Client: The target is a DUF4019 domain-containing protein from Desulfocurvibacter africanus: MALFLSLFLMLDGPAYAARPGVPAAALEAAMDWLVLLDAGKYAESWTRAGRDFRQGLGKAEWARRMAAVRSELGANTSRKPIDARYARETEPAGAAGECLVILFGAVYEKVSYTTETLTLCREDGRWRVAGYFIR

The starting design is a 70-residue minibinder: MIKLKKMSEKFWKEIVSALLEYEKEEKDIKTKEDIEELAKEVKENFFGGFDTDELEEVAIEVLKEYFGLN

Modelled complex:
């Protein structure tokens, strides 16, 4: 399993965009959303996120906390998808939608390597951001 | 109070395991206290609409197994 993921890293380039098992629409939604964060448009990124994301965190709080995170990181200089994993909601949540987790390797001015993990779930037939983690 | 969706224990284990697999900056993990501190960071830096009540506990379990500190 880890060896398989290492081989993907060794094959950097366009192949990441065409990974089996990752819907192109989900990757596109993820990248479009991350561009908003990179541009400092945190309130807009909240509005564009899924209902699940917005229910868990208020717009002003998200913007304030993400601005603080990004000030510690500096500007993003690169980002590449490095993995994707299928996720299901637990019972009793039992939502009909599927969730997908996409992992990105990213470089920032102040931090030479981070992993950004983006959870997307289907809402009304579209992939919408439901969770975000960066370390 | 809004009830947030809960993800499975398997989901959280996948997330924490992936973070360990792709961690380039080593942490000097030698004690159970180091594990607990890292698990707290994982929970504190997770943003989203999921209930994270179990995330810290799951992270501790995964980290202890990975670093062999049981």
């Amino acid at each position: 399993m880890a060896l398989f993921l290492s081989l993907f890293l060794m094959l950097d380039g366009p192949a990441y965009a065409a990974r089996p098992g990752v819907p192109a629409a989900a990757l596109e939604a993820a990248m479009d959303w991350l561009v908003l964060l990179d541009a400092g448009k945190y309130a807009e990124s909240w509005t564009r996120a899924g209902r699940d994301f917005r229910q868990g965190l208020g717009k002003a709080e998200w913007a304030r906390r993400m601005a603080a995170v990004r000030s510690e990181l500096g500007a993003n200089t690169s980002r590449k998808p490095i993995d994707a994993r299928y996720a299901r909601e637990t019972e009793p949540a039992g939502a009909a939608g599927e969730c997908l987790v996409i992992l990105f390797g990213a470089v920032y001015e102040k931090v030479s390597y981070t992993t950004e993990t983006l959870t997307l779930c289907r809402e009304d037939g579209r992939w919408r951001v439901a969770g975000y983690f960066i370390r | 109070m809004i009830k947030l969706k809960k993800m499975s224990e398997k989901f959280w284990k996948e997330i924490v395991s992936a973070l360990l697999e792709y961690e380039k900056e080593e942490k000097d993990i030698k004690t159970k206290e180091d594990i607990e501190e890292l698990a707290k960071e994982v929970k504190e830096n997770f943003f989203g609409g999921f209930d994270t009540d179990e995330l810290e506990e799951v992270a501790i379990e995964v980290l202890k197994e990975y670093f062999g500190l049981n």

Where does it sit?

Consultant: Mostly across the target's strands. The binder's first helix lies over target Arg85, Ala87, Val101 and Leu103, and its second meets target Phe133. The following loop forms backbone hydrogen bonds with target Ala130 and Tyr132 and reaches a target helix at Trp62. All structures and binding effects here are predicted by computation, not measured. Each candidate is compared with the template, the best design so far.

Client: In the binder, what about tryptophan in place of Phe11 and leucine in place of Phe46?

Consultant: Phe11, in the first helix, rests on target Ala87, and loop residue Phe46 on target Phe133. Computed binding goes down sharply, and no reliable placement emerges. The larger ring may crowd the strands, or leucine may cover too little; the pair cannot tell us which.

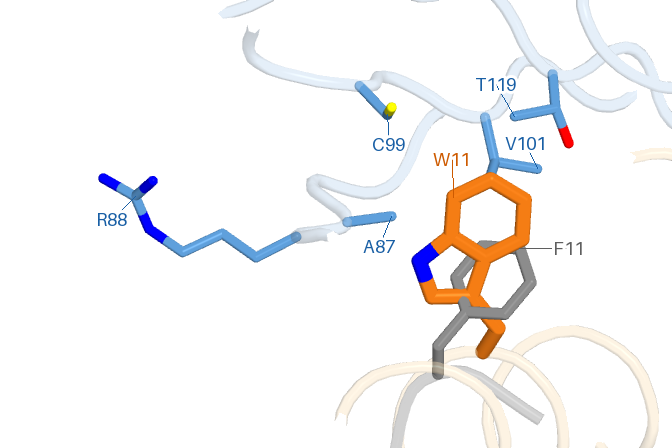
Tryptophan in place of Phe11, overlaid near target Ala87 and Val101, with the old side chain gray, the new one orange and target residues blue. Only one of the repeated predictions is pictured each time, with dashes for its possible hydrogen bonds; a bond that most other predictions lack is treated as absent in the text.

Client: And glycine in place of Ala18?

Consultant: This first-helix alanine touches target Arg85 and Leu103. The candidate ranks lower, with its position uncertain. Glycine probably costs both a small packing surface and some helix stability.

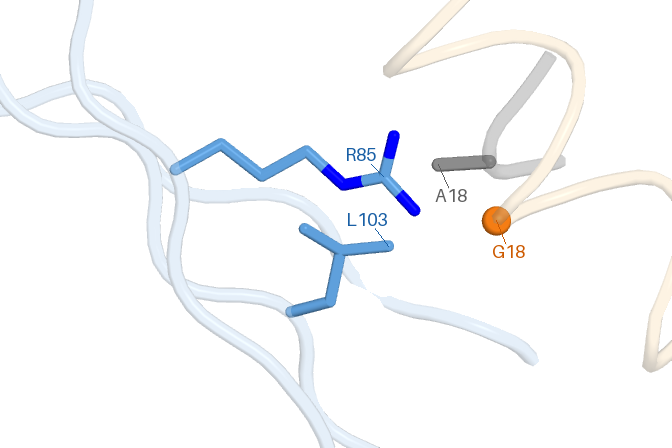
Glycine in place of Ala18, overlaid beside target Arg85 and Leu103.

Client: What about leucine in place of Ala18, against those same residues?

Consultant: Predicted binding is essentially unchanged. Leucine keeps both contacts and adds target Asp83, so there seems to be room for bulk but little reward. The template keeps alanine.

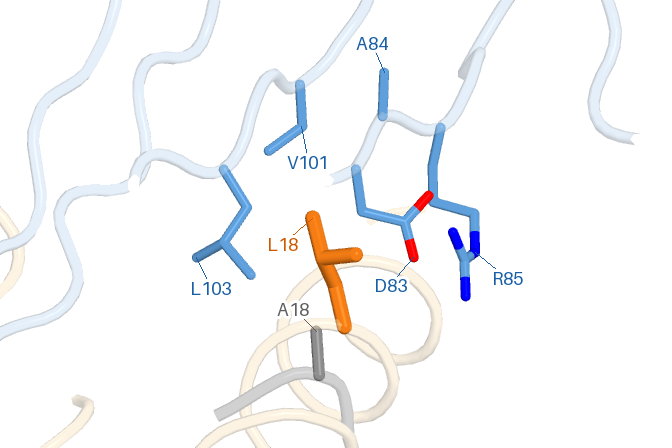
Leucine in place of Ala18, with target Asp83, Arg85 and Leu103.

Client: Phenylalanine in place of Asn45?

Consultant: Asn45, in the second helix, lies against target Phe133. The candidate is predicted to bind far worse and has no dependable pose. Aromatic rings can stack, but this spot may lack room for another.

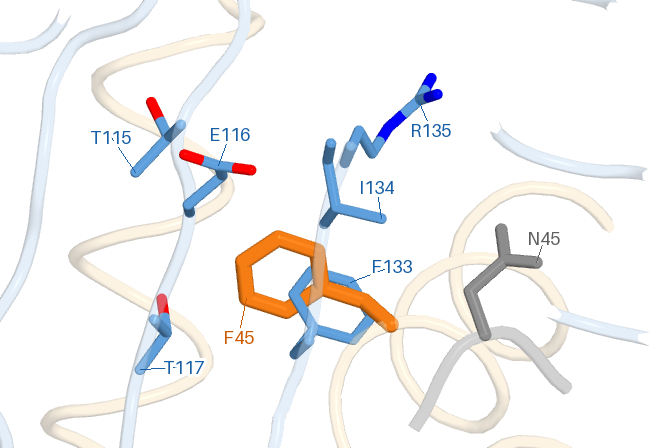
Phenylalanine in place of Asn45, overlaid near target Thr117 and Phe133.

Client: How does lysine in place of Glu25 fare?

Consultant: Glu25 is in the first helix, without a consistent target contact. Computed binding goes up, and this becomes the template. Lysine finds no steady partner either, but binder Glu44 gains a backbone hydrogen bond to target Arg65 and binder Phe46 meets target Gly131, while binder Phe50 leaves target Cys121. The effect looks indirect.

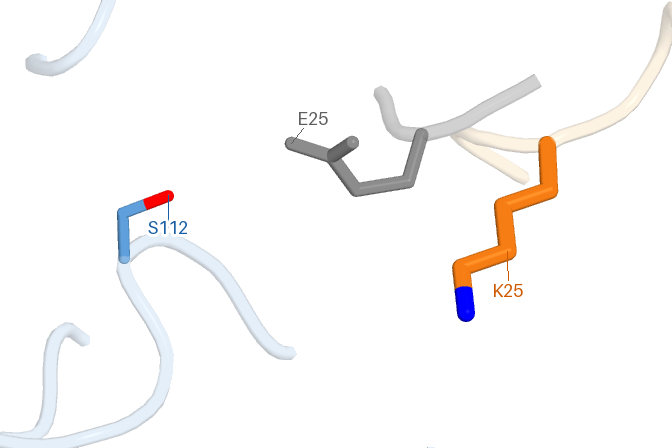
Lysine in place of Glu25, with target Ser112.

Client: Serine in place of Glu23?

Consultant: Glu23, on the same helix, forms a salt bridge with target Arg135. The candidate ranks about level, so the template stands. Serine only grazes target Thr115 and Arg135. The bridge may be dispensable, or adjustments elsewhere may compensate.

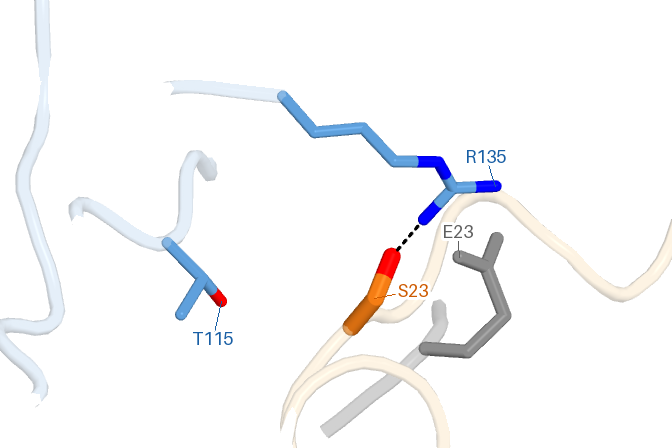
Serine in place of Glu23, with target Thr115 and Arg135.

Client: What does alanine in place of Val42 do?

Consultant: Val42 presses on target Phe133 from the second helix. This change is expected to hurt. Alanine still reaches the ring, but presumably buries less of it than branched valine does.

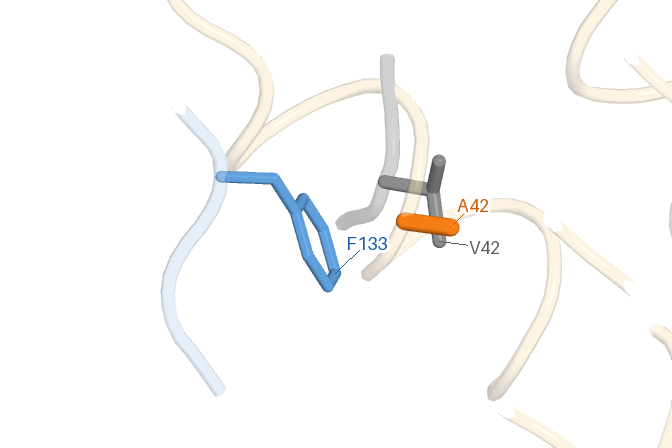
Alanine in place of Val42, beside target Phe133.

Client: Tryptophan in place of Lys5?

Consultant: Lys5, in the opening loop, pairs its charge with target Asp52. Predicted binding is greatly reduced, leaving no trustworthy pose. Tryptophan cannot make that salt bridge, and its bulk may also be hard to accommodate.

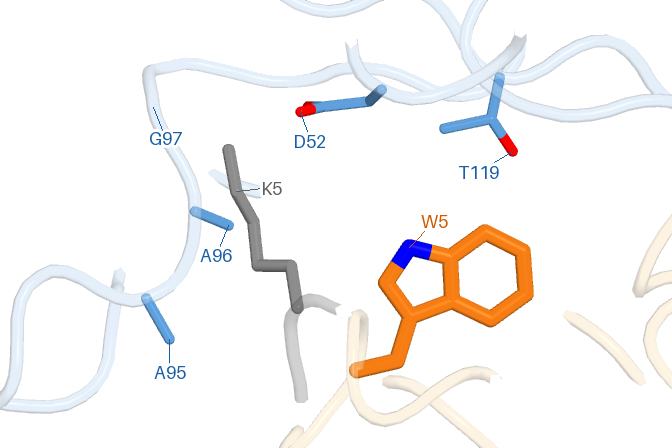
Tryptophan in place of Lys5, overlaid near target Asp52 and Gly97.

Client: Suppose we have lysine in place of Phe11 and isoleucine in place of Lys24.

Consultant: In this template's first helix, Phe11 touches target Ala87 and Thr119, and Lys24 touches target Tyr113. The candidate ranks lower. The binder shifts, with Lys11 reaching target Glu89, Gly97 and Cys99, and Ile24 holding no stable contact. Lysine's new hydrogen bonds may not repay the lost packing, though either change could be responsible.

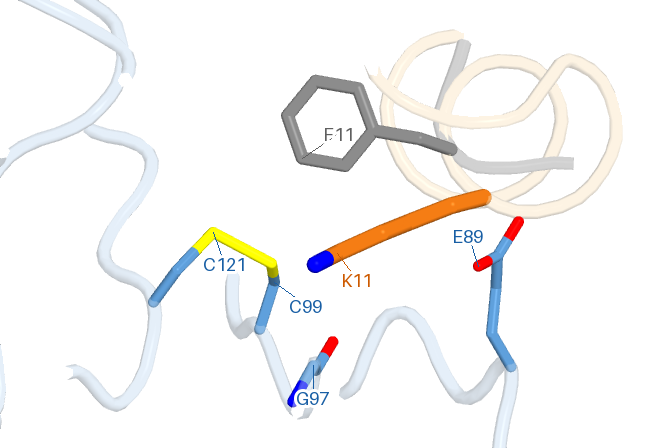
Lysine in place of Phe11, with the old binder overlaid, near target Glu89, Gly97 and Cys99.

Client: Threonine in place of Phe46, with alanine in place of Phe47?

Consultant: Phe46 covers target Gly131. Its loop neighbor Phe47 nestles among target Leu57, Trp62, Arg65, Met66 and Tyr132, bonding backbone to backbone with that tyrosine. Computed binding falls steeply, and the binder cannot be placed reliably. Removing both rings probably strips out a hydrophobic anchor.

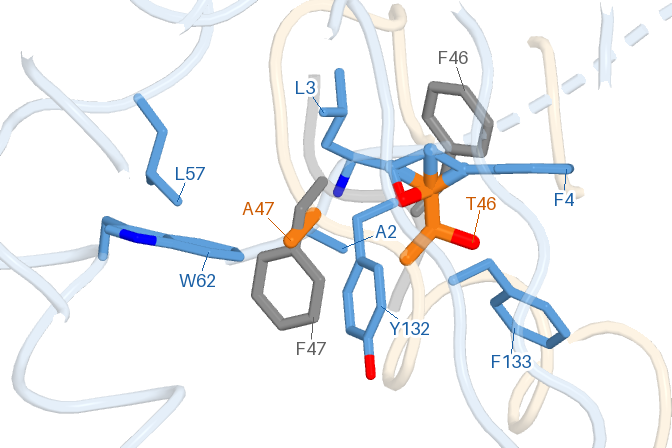
Threonine in place of Phe46 and alanine in place of Phe47, with target Leu57, Trp62, Tyr132 and Phe133.

Client: And glutamate in place of Gly48?

Consultant: This loop glycine just brushes target Phe53, Gly56, Ala130 and Gly131. The candidate ranks far lower, with no convincing pose. A charged side chain may not fit there, or the loop may need backbone angles that favor glycine.

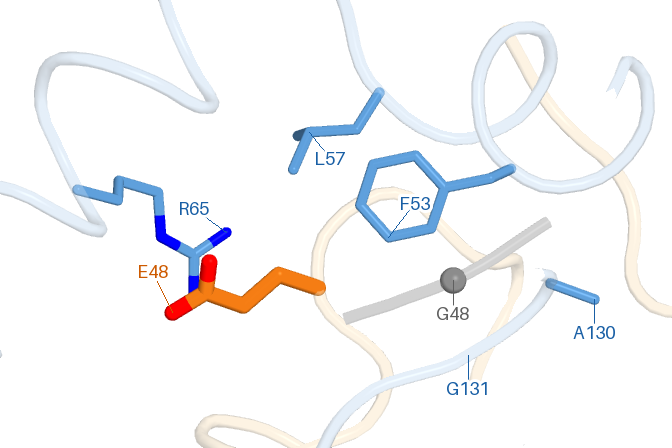
Glutamate in place of Gly48, overlaid near target Phe53, Ala130 and Gly131.

Client: What about leucine in place of Phe11, the ring on target Ala87 and Thr119?

Consultant: It is predicted to bind worse. Leucine touches target Ala87 and Val101, and elsewhere binder Glu44 loses its bond to target Arg65. Hydrophobicity alone seems insufficient; a flat ring may suit these strands better.

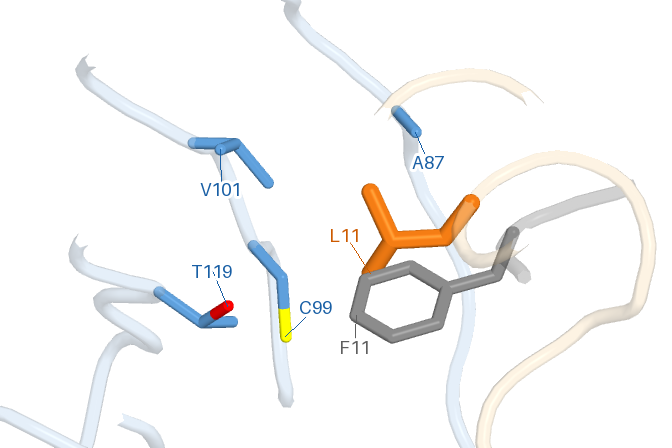
Leucine in place of Phe11, with target Ala87, Val101 and Thr119.

Client: Arginine in place of Lys27?

Consultant: Lys27 lies in the loop after the first helix, with no lasting target contact in this template. Predicted binding is greatly improved, and this is the new template. The binder shifts: its Ile2, Phe11 and Glu14 gain contacts with target Asp52, Arg88 and Ala87, respectively, while its Lys5 loses the salt bridge. Arg27 itself sits near target Arg135, a like charge, which does not explain the gain. The new seating may.

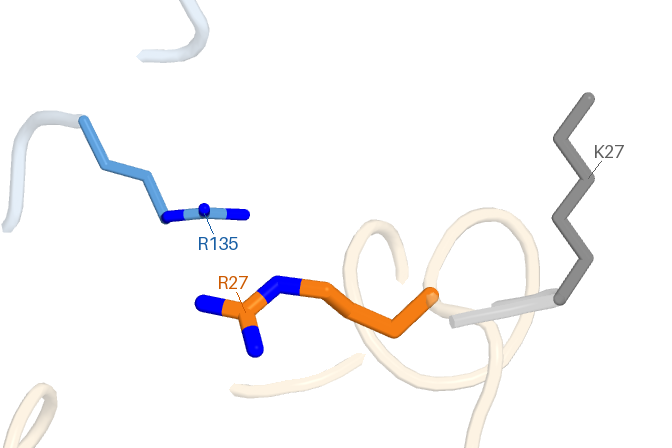
Arginine in place of Lys27, with the old binder overlaid, near target Arg135.

Client: How about glutamate in place of Lys6?

Consultant: Lys6, in the opening loop, has no regular partner on the target. Computed binding goes down. Glutamate has none either, but packing is lost elsewhere, including binder Phe47 against target Tyr132 and binder Phe50 against target Thr119. No direct cause is apparent.

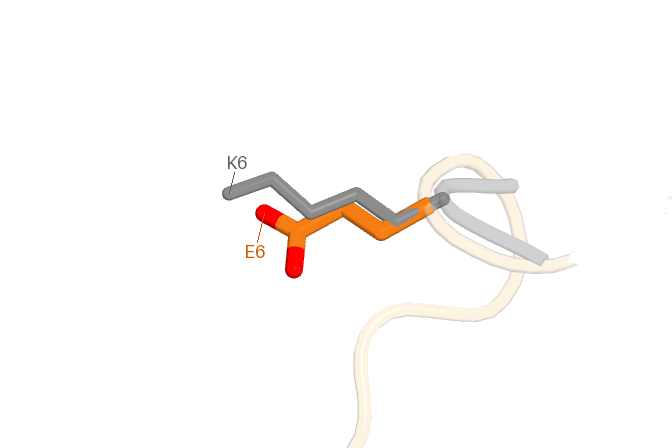
Glutamate in place of Lys6, with no target residue near enough to draw.

Client: And glutamate in place of Lys6 together with glycine in place of Ala18?

Consultant: Lys6 is free of the target, while Ala18 now rests on target Arg85 and Val101. The pair is expected to hurt badly, and no clear pose results. Each change has already ranked lower alone, so both may contribute.

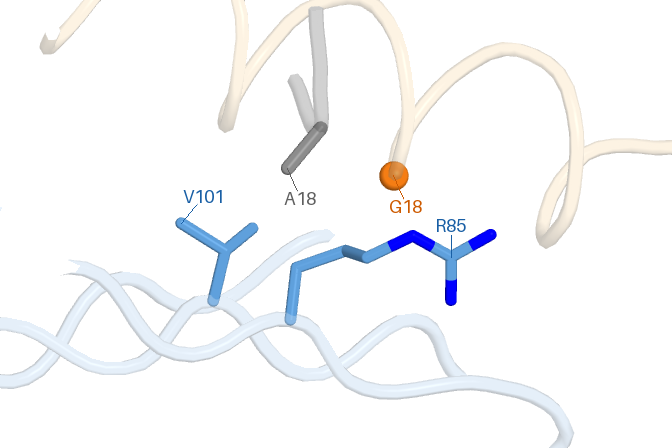
Glycine in place of Ala18, overlaid beside target Arg85 and Val101.

Client: Glutamine in place of Glu21, plus histidine in place of Phe47?

Consultant: Glu21, in the first helix, bridges to target Arg85 while lying near the like-charged target Asp83. Phe47 fills the patch around target Trp62. This candidate ranks much lower. Gln21 trades the salt bridge for a hydrogen bond to target Asp83. His47 keeps target Trp62 and Tyr132, backbone bond included, but loses target Leu57, Arg65 and Met66. A smaller, polar ring plausibly fills the patch poorly, though the lost bridge may matter too.

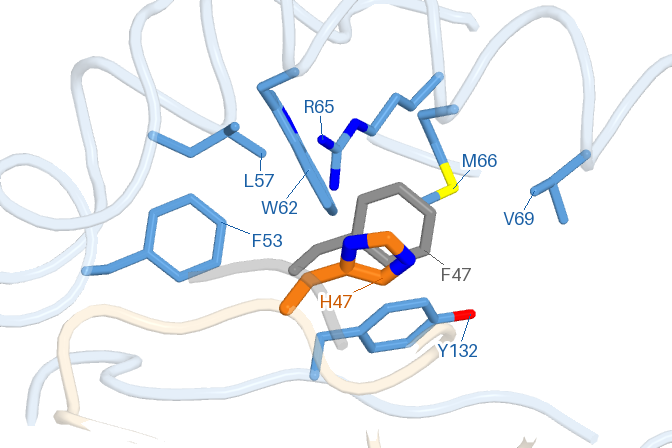
Histidine in place of Phe47, with target Leu57, Trp62, Met66 and Tyr132.

Client: What of proline in place of Arg27 and serine in place of Gly49?

Consultant: Both are loop positions: Arg27 is near target Arg135, and Gly49 shares a backbone hydrogen bond with target Ala130. Predicted binding is severely reduced, with no secure placement. Proline could distort one loop and serine crowd the other, but their effects cannot be separated.

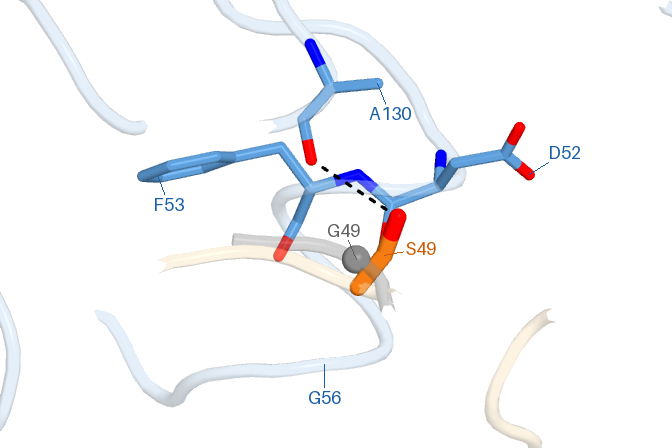
Serine in place of Gly49, with target Asp52, Phe53 and Ala130.

Client: What about glycine in place of Ala18 alone, on this template?

Consultant: That removes the methyl group lying on target Arg85 and Val101. The candidate is predicted to bind far worse, and its pose is unresolved. Glycine therefore needs no second change to do harm, probably through lost packing and a less stable helix.

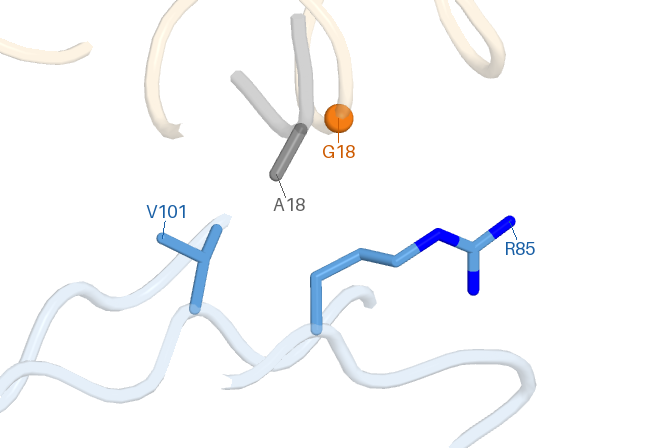
Glycine in place of Ala18, overlaid near target Arg85 and Val101.

Client: Glutamate in place of Lys6, with arginine in place of Trp12?

Consultant: Neither Lys6 nor the first helix's Trp12 holds a steady target contact. Computed binding goes up, and both changes enter the template. The new residues make no steady contact either, and some packing on target Ala87 is lost, so contacts do not explain it. Since Glu6 alone ranks lower on the same template, Arg12 probably supplies the benefit, at least in this pairing.

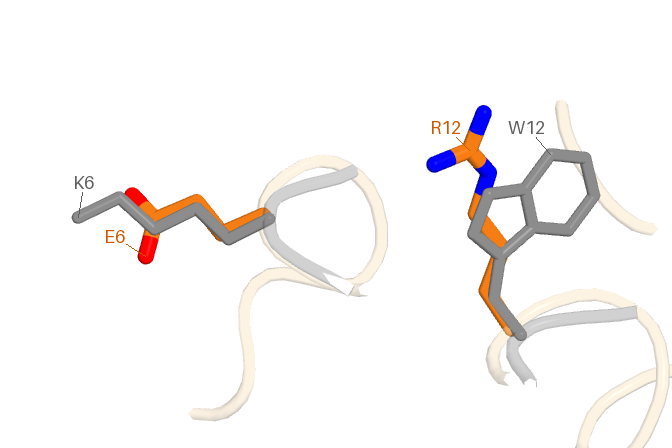
Glutamate in place of Lys6 and arginine in place of Trp12, with no target residue near enough to draw.

Client: Which design ranks highest overall?

Consultant: That one, carrying Glu6, Arg12, Lys25 and Arg27. It is predicted to bind far better than the start, with a confidently modelled interface: MIKLKEMSEKFRKEIVSALLEYEKKERDIKTKEDIEELAKEVKENFFGGFDTDELEEVAIEVLKEYFGLN

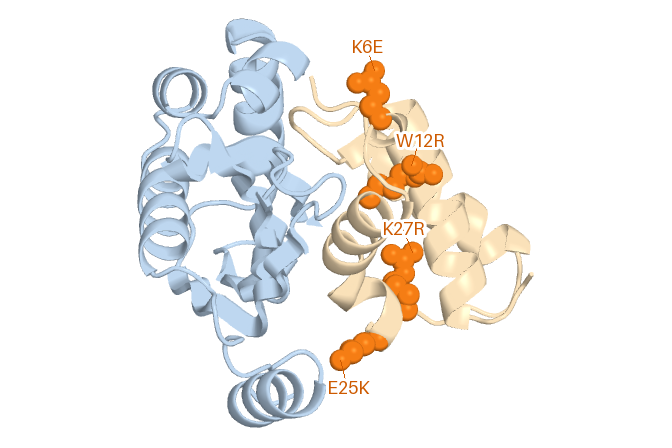
The whole final complex, with the target pale blue, the binder pale orange and side chains that differ from the start as orange spheres.

Client: So what does this target want from a binder?

Consultant: The predictions favor hydrophobic packing beside a backbone-paired loop. In that loop, they favor binder Phe46 over target Gly131, Phe47 in the patch around target Trp62, and glycines at 48 and 49, with backbone bonds to target Tyr132 and Ala130. Of those binder positions, only 48 is changed alone, so the others are less certain.

Along the binder's helices, they favor phenylalanine at 11 over target Ala87, alanine or leucine at 18 by target Arg85, and valine at 42 and asparagine at 45 against target Phe133. Binder Glu21 and Glu23 pair with target Arg85 and Arg135, though serine is tolerated at 23.

They argue against glycine at binder position 18, leucine at 11, alanine at 42, glutamate at 48, tryptophan at 5 and phenylalanine at 45. The predicted gains come from positions that had no steady target contact in their templates, and each involves a new lysine or arginine. That favors preserving the packed center and varying its surroundings, where the benefits appear to be indirect.